# Fitting a nanobody to a MarR family regulator

A glutamate projects from a helix of the target, a MarR family transcriptional regulator from Enterobacterales, and meets all three binding loops (CDRs) of the starting nanobody. Every structure here is computed, and every outcome reflects a prediction about the interface rather than a measurement.

Target sequence: MIYCKRVYESVSPEDGYRVLVDRLWPRGIKKTDLQYREWNKEVAPSNELRKWFHQNTDQFSAFIERYYQELNNNPQSWVALIEKAQQGNLTLLYSAKDAEHNQAQVLKAFIEENIQSLDK

Starting nanobody: QVQLQESGGGLVQPGGSLRLSCAASGFIFRSYLMSWVRQAPGEGREWVSSILRRNGITFYAKSVKGRFTIARDNVKNTLYLLMDSLKSDDTAVYYCAKVNLDGDDISYSWGQGTQVTVSS

Here is the predicted structure of the unmutated complex.
């Protein structure tokens, strides 16, 4: 299973492999206090895309397409995450306030779409 | 050239249901994320839902989640929106939309829209 969880939420045994997918370290959390197995800055949206979406939150479909383009252009950042998701639970940690419309949800969808492609 | 043609709108009572369709041509439909957006009188366009290249990977605006279902038929090149539990706030022109990325430029391809009116 692939989960998305805010960094401020409690850790659960079901979380499995916990990977931070923010490019910047989350505000208000000491690095020693966050329980995570990996900080993957390279899979996060570019700084340019992040800034653009911050000013254009009503354009989630455009954000999805641009982030997909970045992911497709950088497979080295996410191929190992597919392997983790096939081995057990994978939890994508993020700091954004909107739990439904953020980069972690798009990354989850991207990984799920790529796993479905491999099964065909 | 991209062509999108919406249909299936109409007048319904609150709590009613409608099924919108969008016939797509002029591009490889199965290769693109597709979206529904809507525009109420006197307002800007509001994103409603997106569906990724495969059925079952979907995103919804909070205002419609649980009531609307987006679907696609990649054989018929058709996008659908099943709308249940309609409210007066859902009254709008509904557009089928495709995001275009041209370098850093973002634009949208739209149809002419289909009117949905929910009135008691």
């Amino acid at each position: 299973m692939i989960y998305c969880k805010r960094v401020y939420e409690s850790v659960s045994p079901e979380d499995g492999y916990r990977v931070l997918v923010d490019r910047l370290w989350p505000r208000g959390i000491k690095k020693t206090d966050l329980q995570y197995r990996e900080w993957n800055k390279e899979v996060a949206p570019s700084n340019e895309l992040r800034k653009w979406f911050h000013q254009n939150t009503d354009q989630f479909s455009a954000f999805i397409e641009r982030y997909y383009q970045e992911l497709n252009n950088n497979p080295q950042s996410w191929v190992a995450l597919i392997e983790k998701a096939q081995q057990g639970n994978l939890t994508l940690l993020y700091s954004a306030k909107d739990a439904e419309h953020n980069q972690a949800q798009v990354l989850k969808a991207f990984i799920e779409e790529n796993i479905q492609s491999l099964d065909k | 050239q991209v062509q999108l043609q919406e249909s299936g709108g109409g007048l319904v009572q609150p709590g009613g249901s409608l099924r919108l369709s969008c016939a797509a041509s002029g591009f490889i439909f199965r290769s693109y994320l597709m979206s529904w957006v809507r525009q109420a009188p006197g307002e800007g366009r509001e994103w409603v839902s997106s569906i990724l290249r495969r059925n079952g990977i979907t995103f919804y605006a909070k205002s419609v989640k649980g009531r609307f279902t987006i679907a696609r038929d990649n054989v018929k090149n058709t996008l659908y929106l099943l709308m249940d539990s309609l409210k007066s706030d859902d009254t709008a022109v509904y557009y089928c939309a495709k995001v275009n990325l041209d370098g850093d430029d973002i634009s949208y391809s739209w149809g002419q829209g289909t009117q949905v009116t929910v009135s008691s």

That glutamate is target Glu65. Numbering runs sequentially along each chain and follows no antibody scheme. Each variant is built on the running best and compared with it.

## CDR3 beside the glutamate

Problem: Binder Leu101 rests against target Glu65 and Arg66. What does p.Leu101Ser do?

Solution: The modelled interaction gets much weaker, and no reliable binding pose emerges. In this starting context, the loop may depend on leucine covering the hydrocarbon portions of those charged side chains.

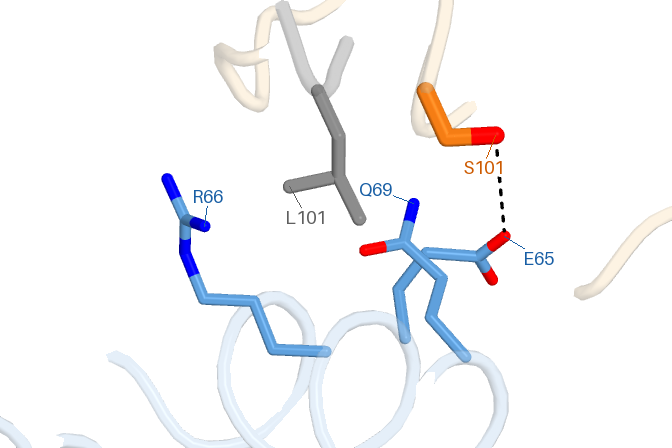
The p.Leu101Ser site, with the old side chain in gray, the new one in orange, and target Glu65, Arg66 and Gln69 in blue. Dashes in these pictures mark polar contacts in a single prediction; the discussion ignores those that don't recur across predictions.

Problem: How does p.Leu101Gln, a longer polar replacement for the same leucine, fare?

Solution: It also comes out far behind in the prediction, with no dependable pose. Length alone apparently cannot replace leucine's packing, and the starting design stays.

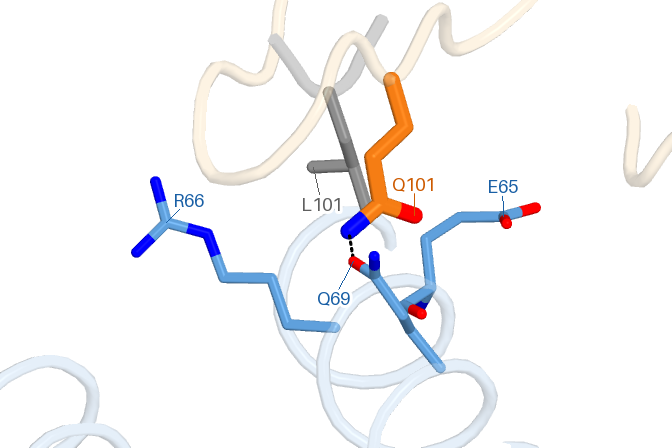
The p.Leu101Gln site beside target Glu65, Arg66 and Gln69.

## CDR2 against the helices

Problem: Binder Leu52 touches target Glu113, binder Ile57 touches target Ala109 and Glu113, and binder Thr58 has no steady partner. What follows from p.Leu52Thr + p.Ile57Ala + p.Thr58Ala?

Solution: The modelled interface improves greatly, making this the running best. Thr52 packs against target Tyr68 and hydrogen-bonds to Glu113, Ala57 keeps target Ala109, and Ala58 remains unengaged. Binder Arg53 and Arg54 lose hydrogen bonds to target Glu113 and Ser117, respectively. Smaller side chains and a hydroxyl facing the carboxylate may seat the loop better, though no single substitution can be credited.

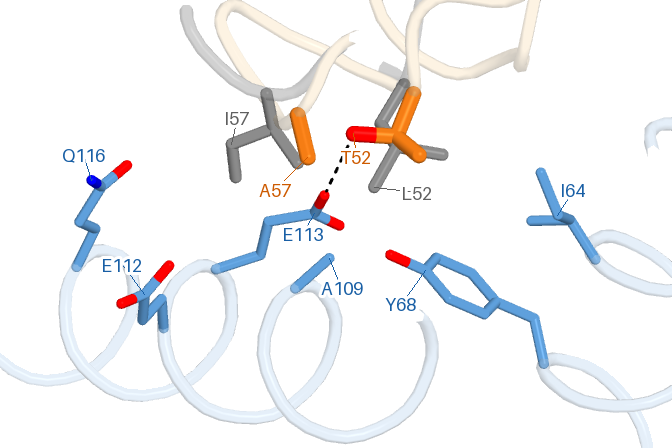
The p.Leu52Thr + p.Ile57Ala sites near target Tyr68, Ala109 and Glu113.

Problem: Binder Thr52 now engages target Tyr68 and Glu113, binder Gly56 grazes that glutamate, and CDR3's Leu101 lies on target Glu65 and Arg66. What about p.Thr52Leu + p.Gly56Asp + p.Leu101Lys?

Solution: This variant is expected to reduce affinity sharply, and its placement is uncertain. Plausible causes include the lost hydroxyl and like charges brought together: aspartate near target Glu113, lysine near target Arg66.

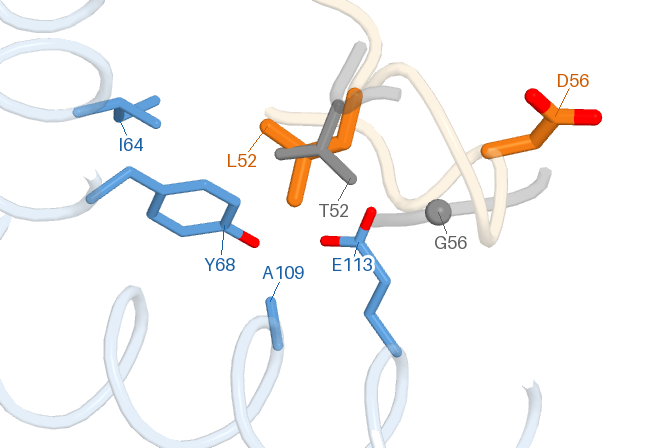
The p.Thr52Leu + p.Gly56Asp sites near target Tyr68 and Glu113.

## The loops along the Glu65 helix

Problem: In CDR3, Asn100 and Ser107 lack steady contacts, while Leu101 still covers target Glu65 and Arg66. How does p.Asn100Ser + p.Leu101Ser + p.Ser107Val compare?

Solution: It comes out ahead in the prediction and becomes the running best. Ser101 and the binder's Gly103 backbone hydrogen-bond to target Gln69, and binder Tyr108 to target Ser61. Ser100 skims target Glu65, Val107 has no steady partner, and binder Leu33 loses its hold on Glu65. Since p.Leu101Ser alone fared badly in the starting design, its value probably depends on its neighbours or the remodelled CDR2.

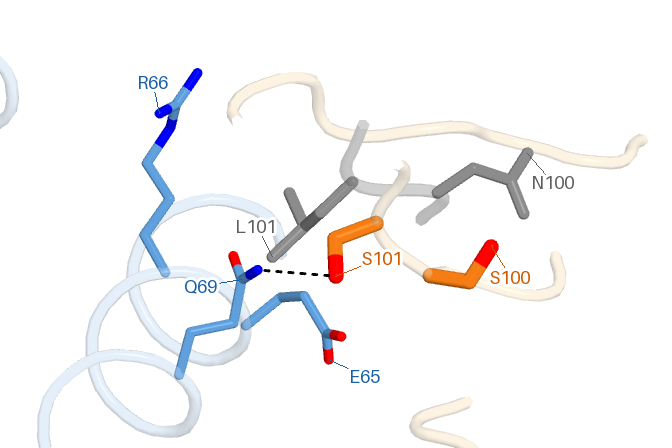
The p.Asn100Ser + p.Leu101Ser sites with target Glu65, Arg66 and Gln69.

Problem: CDR1's Leu33 leans on target Ile64. Binder Ser35 and Ser50 brush target Ser61, with Ser50 also near Ile64. What does p.Leu33Arg + p.Ser35Thr + p.Ser50Phe bring?

Solution: The modelled interface deteriorates severely. Without a trustworthy pose the cause is unclear, but three larger side chains may crowd the helix.

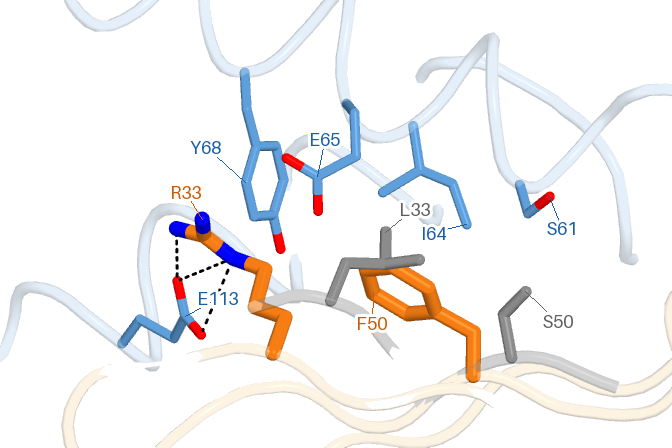
The p.Leu33Arg + p.Ser50Phe sites facing target Ser61, Ile64 and Glu65.

Problem: Binder Ser100 only skims target Glu65. What happens when p.Ser100Lys places a positive charge there?

Solution: It is predicted to be strongly deleterious. Lysine also just grazes Glu65 and forms no salt bridge. The contacts do not explain the loss; the loop's shape may favor a small residue.

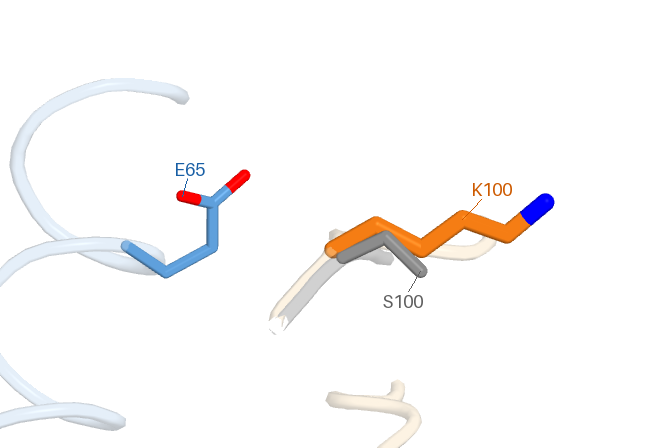
The p.Ser100Lys site next to target Glu65.

Problem: CDR3's Ile106 nestles against target Ala62, Glu65 and Arg66. What is the effect of p.Ile106Gln?

Solution: The modelled interaction gets far weaker, with no settled pose. This patch, a methyl group and the stems of two charged side chains, probably suits a nonpolar partner better than an amide.

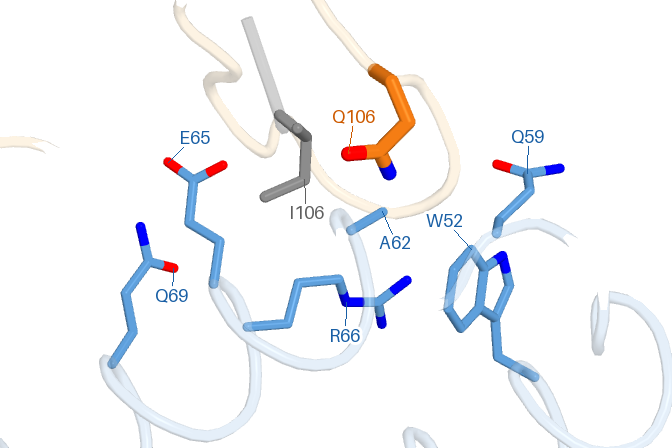
The p.Ile106Gln site among target Ala62, Glu65 and Arg66.

## Across CDR2 and CDR3

Problem: Binder Thr52 holds target Tyr68 and Glu113. Binder Ala57 now only brushes target Ala109 and Glu113, as binder Ser100 does target Glu65. What if p.Thr52Leu + p.Ala57Ile + p.Ser100Asn restores the starting residues?

Solution: Predicted affinity falls steeply, and the nanobody cannot be placed reliably. Added bulk and the missing threonine hydrogen bond are likely contributors, though their effects cannot be separated.

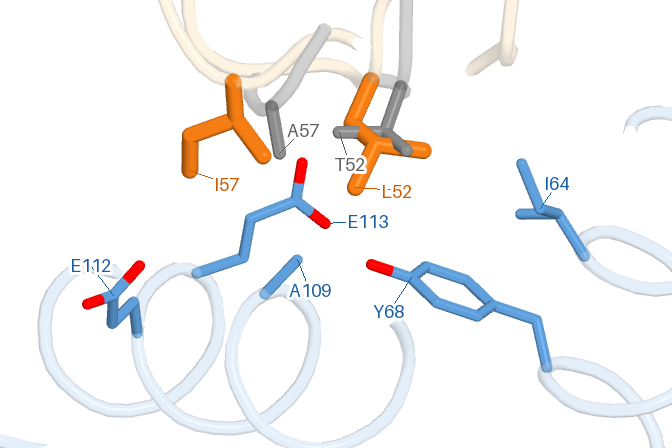
The p.Thr52Leu + p.Ala57Ile sites with target Tyr68, Ala109 and Glu113.

Problem: CDR2's Arg53 forms a salt bridge with target Glu65 and lies against target Tyr68. Where does p.Arg53Asn lead?

Solution: The variant lands far behind in the prediction. Asn53 scarcely reaches target Tyr68 and Glu113. Binder Asn55 gains a hydrogen bond to target Gln116, while binder Gly103 loses its bond to target Gln69. Arginine's reach and charge both seem useful on this acidic surface.

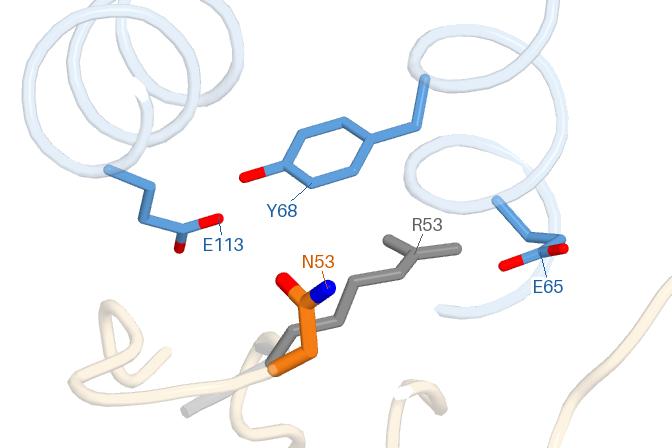
The p.Arg53Asn site near target Glu65, Tyr68 and Glu113.

Problem: Binder Gly56 grazes target Glu113, while binder Ser101 and Tyr108 hydrogen-bond to target Gln69 and Ser61, respectively. How does p.Gly56Leu + p.Ser101Leu + p.Tyr108Ile fare?

Solution: The modelled interface deteriorates markedly, leaving no convincing pose. Two hydrogen-bonding hydroxyls disappear, and replacing glycine may strain the CDR2 turn. Any of these could be responsible.

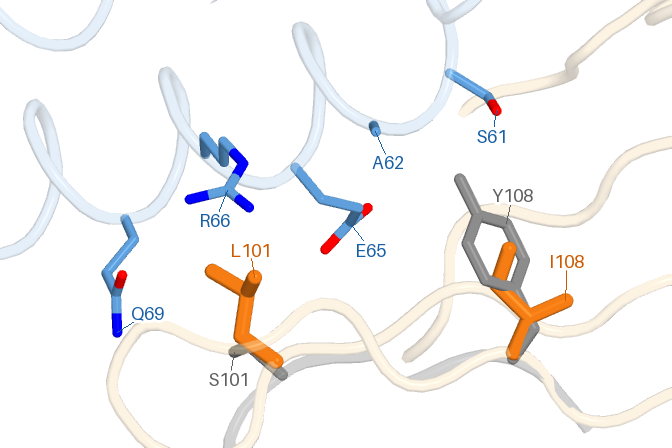
The p.Ser101Leu + p.Tyr108Ile sites along target Ser61, Glu65, Arg66 and Gln69.

Problem: CDR2's Phe59 sits among target Phe60, Ile64, Gln105 and Val106. Binder Ala57 lightly touches target Ala109 and Glu113, and binder Ser100 skims target Glu65. What comes of p.Ala57Ile + p.Phe59Met + p.Ser100Tyr?

Solution: The combination is expected to reduce affinity greatly, and no clear pose results. Flexible methionine may fill this largely hydrophobic patch less well than a flat ring, although bulk at the other two positions could matter as much.

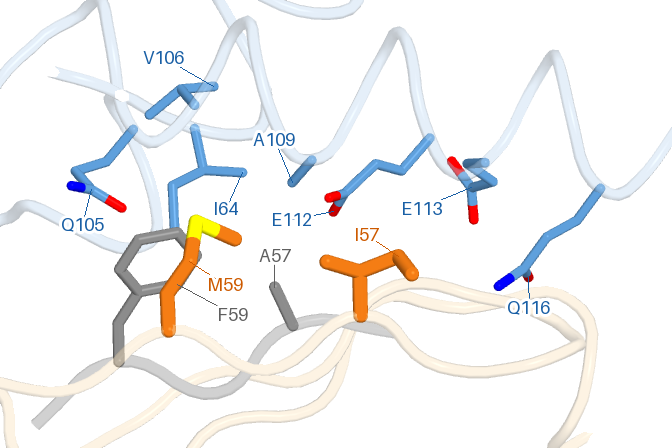
The p.Ala57Ile + p.Phe59Met sites with target Ile64, Gln105, Val106 and Ala109.

Problem: Binder Arg53 engages target Glu65 and Tyr68, and binder Ser101 and Tyr108 bond to target Gln69 and Ser61. What does redistributing charge through p.Arg53Leu + p.Ser101Glu + p.Tyr108Arg do?

Solution: The modelled interaction gets much weaker. Leu53 retains Tyr68 but loses the salt bridge, Glu101 trades Gln69 for a salt bridge with target Arg66, and Arg108 hardly meets Ser61. The new ion pair apparently cannot repay the lost polar contacts.

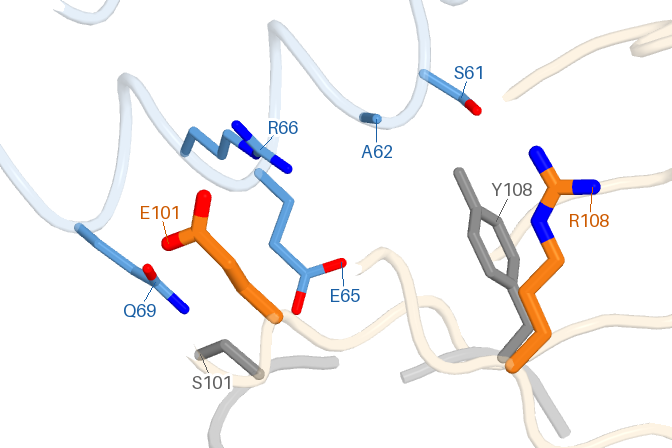
The p.Ser101Glu + p.Tyr108Arg sites beside target Ser61, Arg66 and Gln69.

Problem: Binder Thr52 contacts target Tyr68 and the acidic Glu113. How does p.Thr52Arg compare?

Solution: It is predicted to be highly deleterious, with no credible pose. Despite its complementary charge, arginine is probably too large here, consistent with the poorer showing of variants that restore leucine.

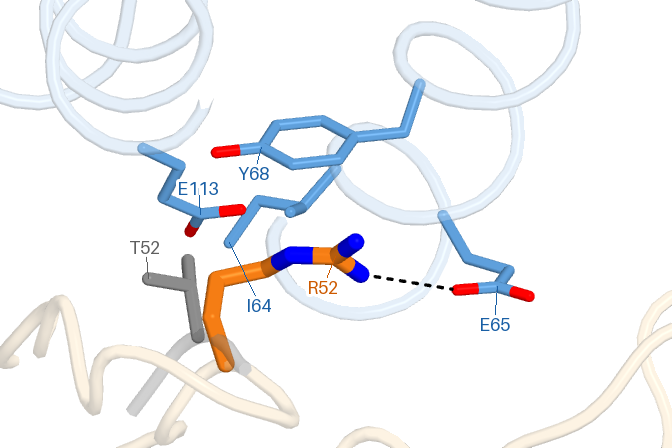
The p.Thr52Arg site near target Tyr68 and Glu113.

## CDR3 and its neighbours

Problem: Binder Ser100 remains at the fringe of target Glu65. What does p.Ser100Arg do?

Solution: This variant comes out far behind in the prediction. Arginine makes only glancing contact, although binder Ser101 gains a backbone hydrogen bond to Glu65. As with lysine, the contacts leave the loss unexplained.

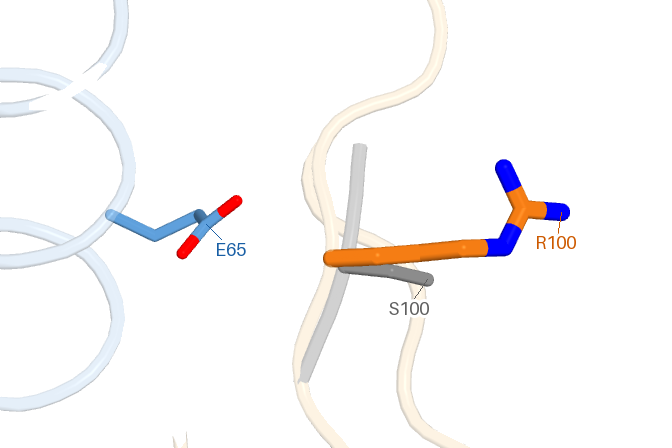
The p.Ser100Arg site beside target Glu65.

Problem: Binder Arg54 has no steady partner, Ser100 skims target Glu65, and binder Ser101 bonds to target Gln69. What about p.Arg54Gly + p.Ser100Val + p.Ser101Thr?

Solution: The modelled interaction gets weaker, so the running best stands. Thr101 packs against target Glu65, Arg66 and Gln69 without serine's hydrogen bond, and binder Tyr108 loses its bond to target Ser61. Adjacent branched residues may shift CDR3, or glycine may loosen CDR2.

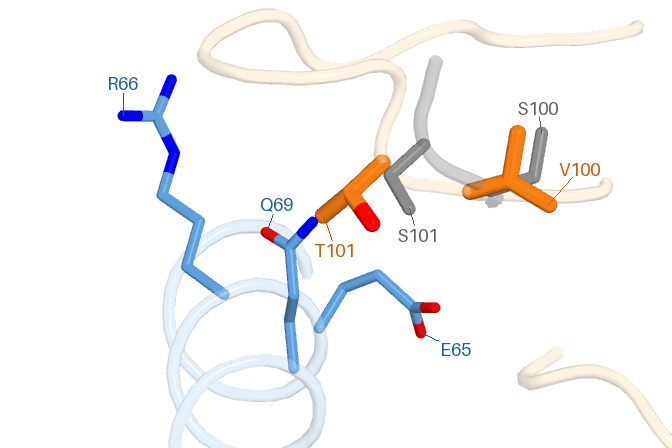
The p.Ser100Val + p.Ser101Thr sites with target Glu65, Arg66 and Gln69.

Problem: Binder Ile106 rests on target Ala62, Glu65 and Arg66. What happens when p.Ile106Val removes one carbon?

Solution: The substitution is expected to enhance affinity and is carried forward. Valine keeps the same partners. Binder Ser35 and Ser50 gain hydrogen bonds to target Ser61, and binder Leu33 regains target Glu65, while binder Gly103, Asp104 and Tyr108 lose hydrogen bonds. A smaller side chain that stays nonpolar may let the helix settle closer to CDR1 and CDR2.

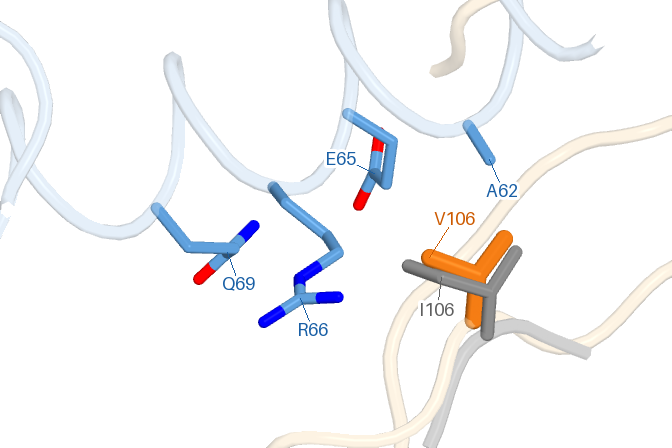
The p.Ile106Val site against target Ala62, Glu65 and Arg66.

## The whole interface

The best design overall carries p.Leu52Thr + p.Ile57Ala + p.Thr58Ala + p.Asn100Ser + p.Leu101Ser + p.Ile106Val + p.Ser107Val. It comes out far ahead of the start in the prediction, with a confidently modelled interface.

Final nanobody: QVQLQESGGGLVQPGGSLRLSCAASGFIFRSYLMSWVRQAPGEGREWVSSITRRNGAAFYAKSVKGRFTIARDNVKNTLYLLMDSLKSDDTAVYYCAKVSSDGDDVVYSWGQGTQVTVSS

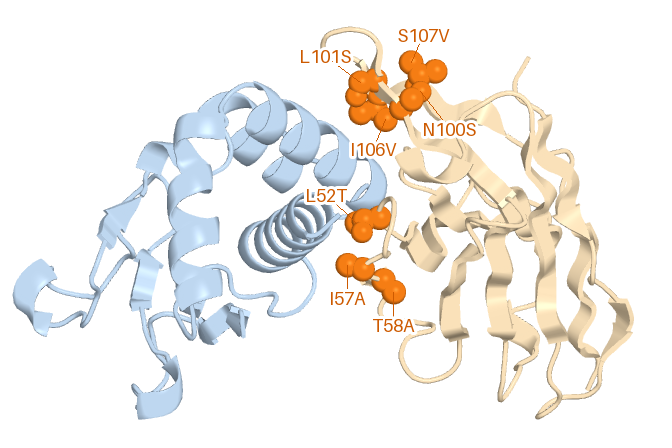
The final complex, with the target in pale blue, the binder in pale orange and side chains that differ from the start as orange spheres.

## What this target wants

In CDR2, the predictions favor a small hydrogen-bonding residue at binder position 52, facing target Tyr68 and Glu113. They also favor a long positive side chain at 53, whose salt bridge runs to target Glu65 earlier and to Glu113 in the final model. Small residues at binder positions 56 and 57 and an aromatic ring at 59 accompany the best results, although none is tested alone.

Along the Glu65 helix, the predictions favor a compact hydrophobic residue at binder position 106 and serine at 100. Given the right surroundings, serine also suits 101, where it ends up hydrogen-bonding to target Glu65 and touching Gln69. Binder Leu33 and Val99 pack around that glutamate, while binder Ser35 and Ser50 bond to target Ser61.

The unaltered framework contributes too. Binder Trp47 lies against target Phe60 and His101, binder Tyr60 makes a backbone hydrogen bond with that histidine, and binder Lys62 and Lys65 pair with target Asp98 and Glu100.

The predictions argue against bulk at binder positions 52 and 100, an amide at 106, and giving up Arg53. They favor close fit and well-placed hydroxyls over a charge added merely because an opposite one lies nearby.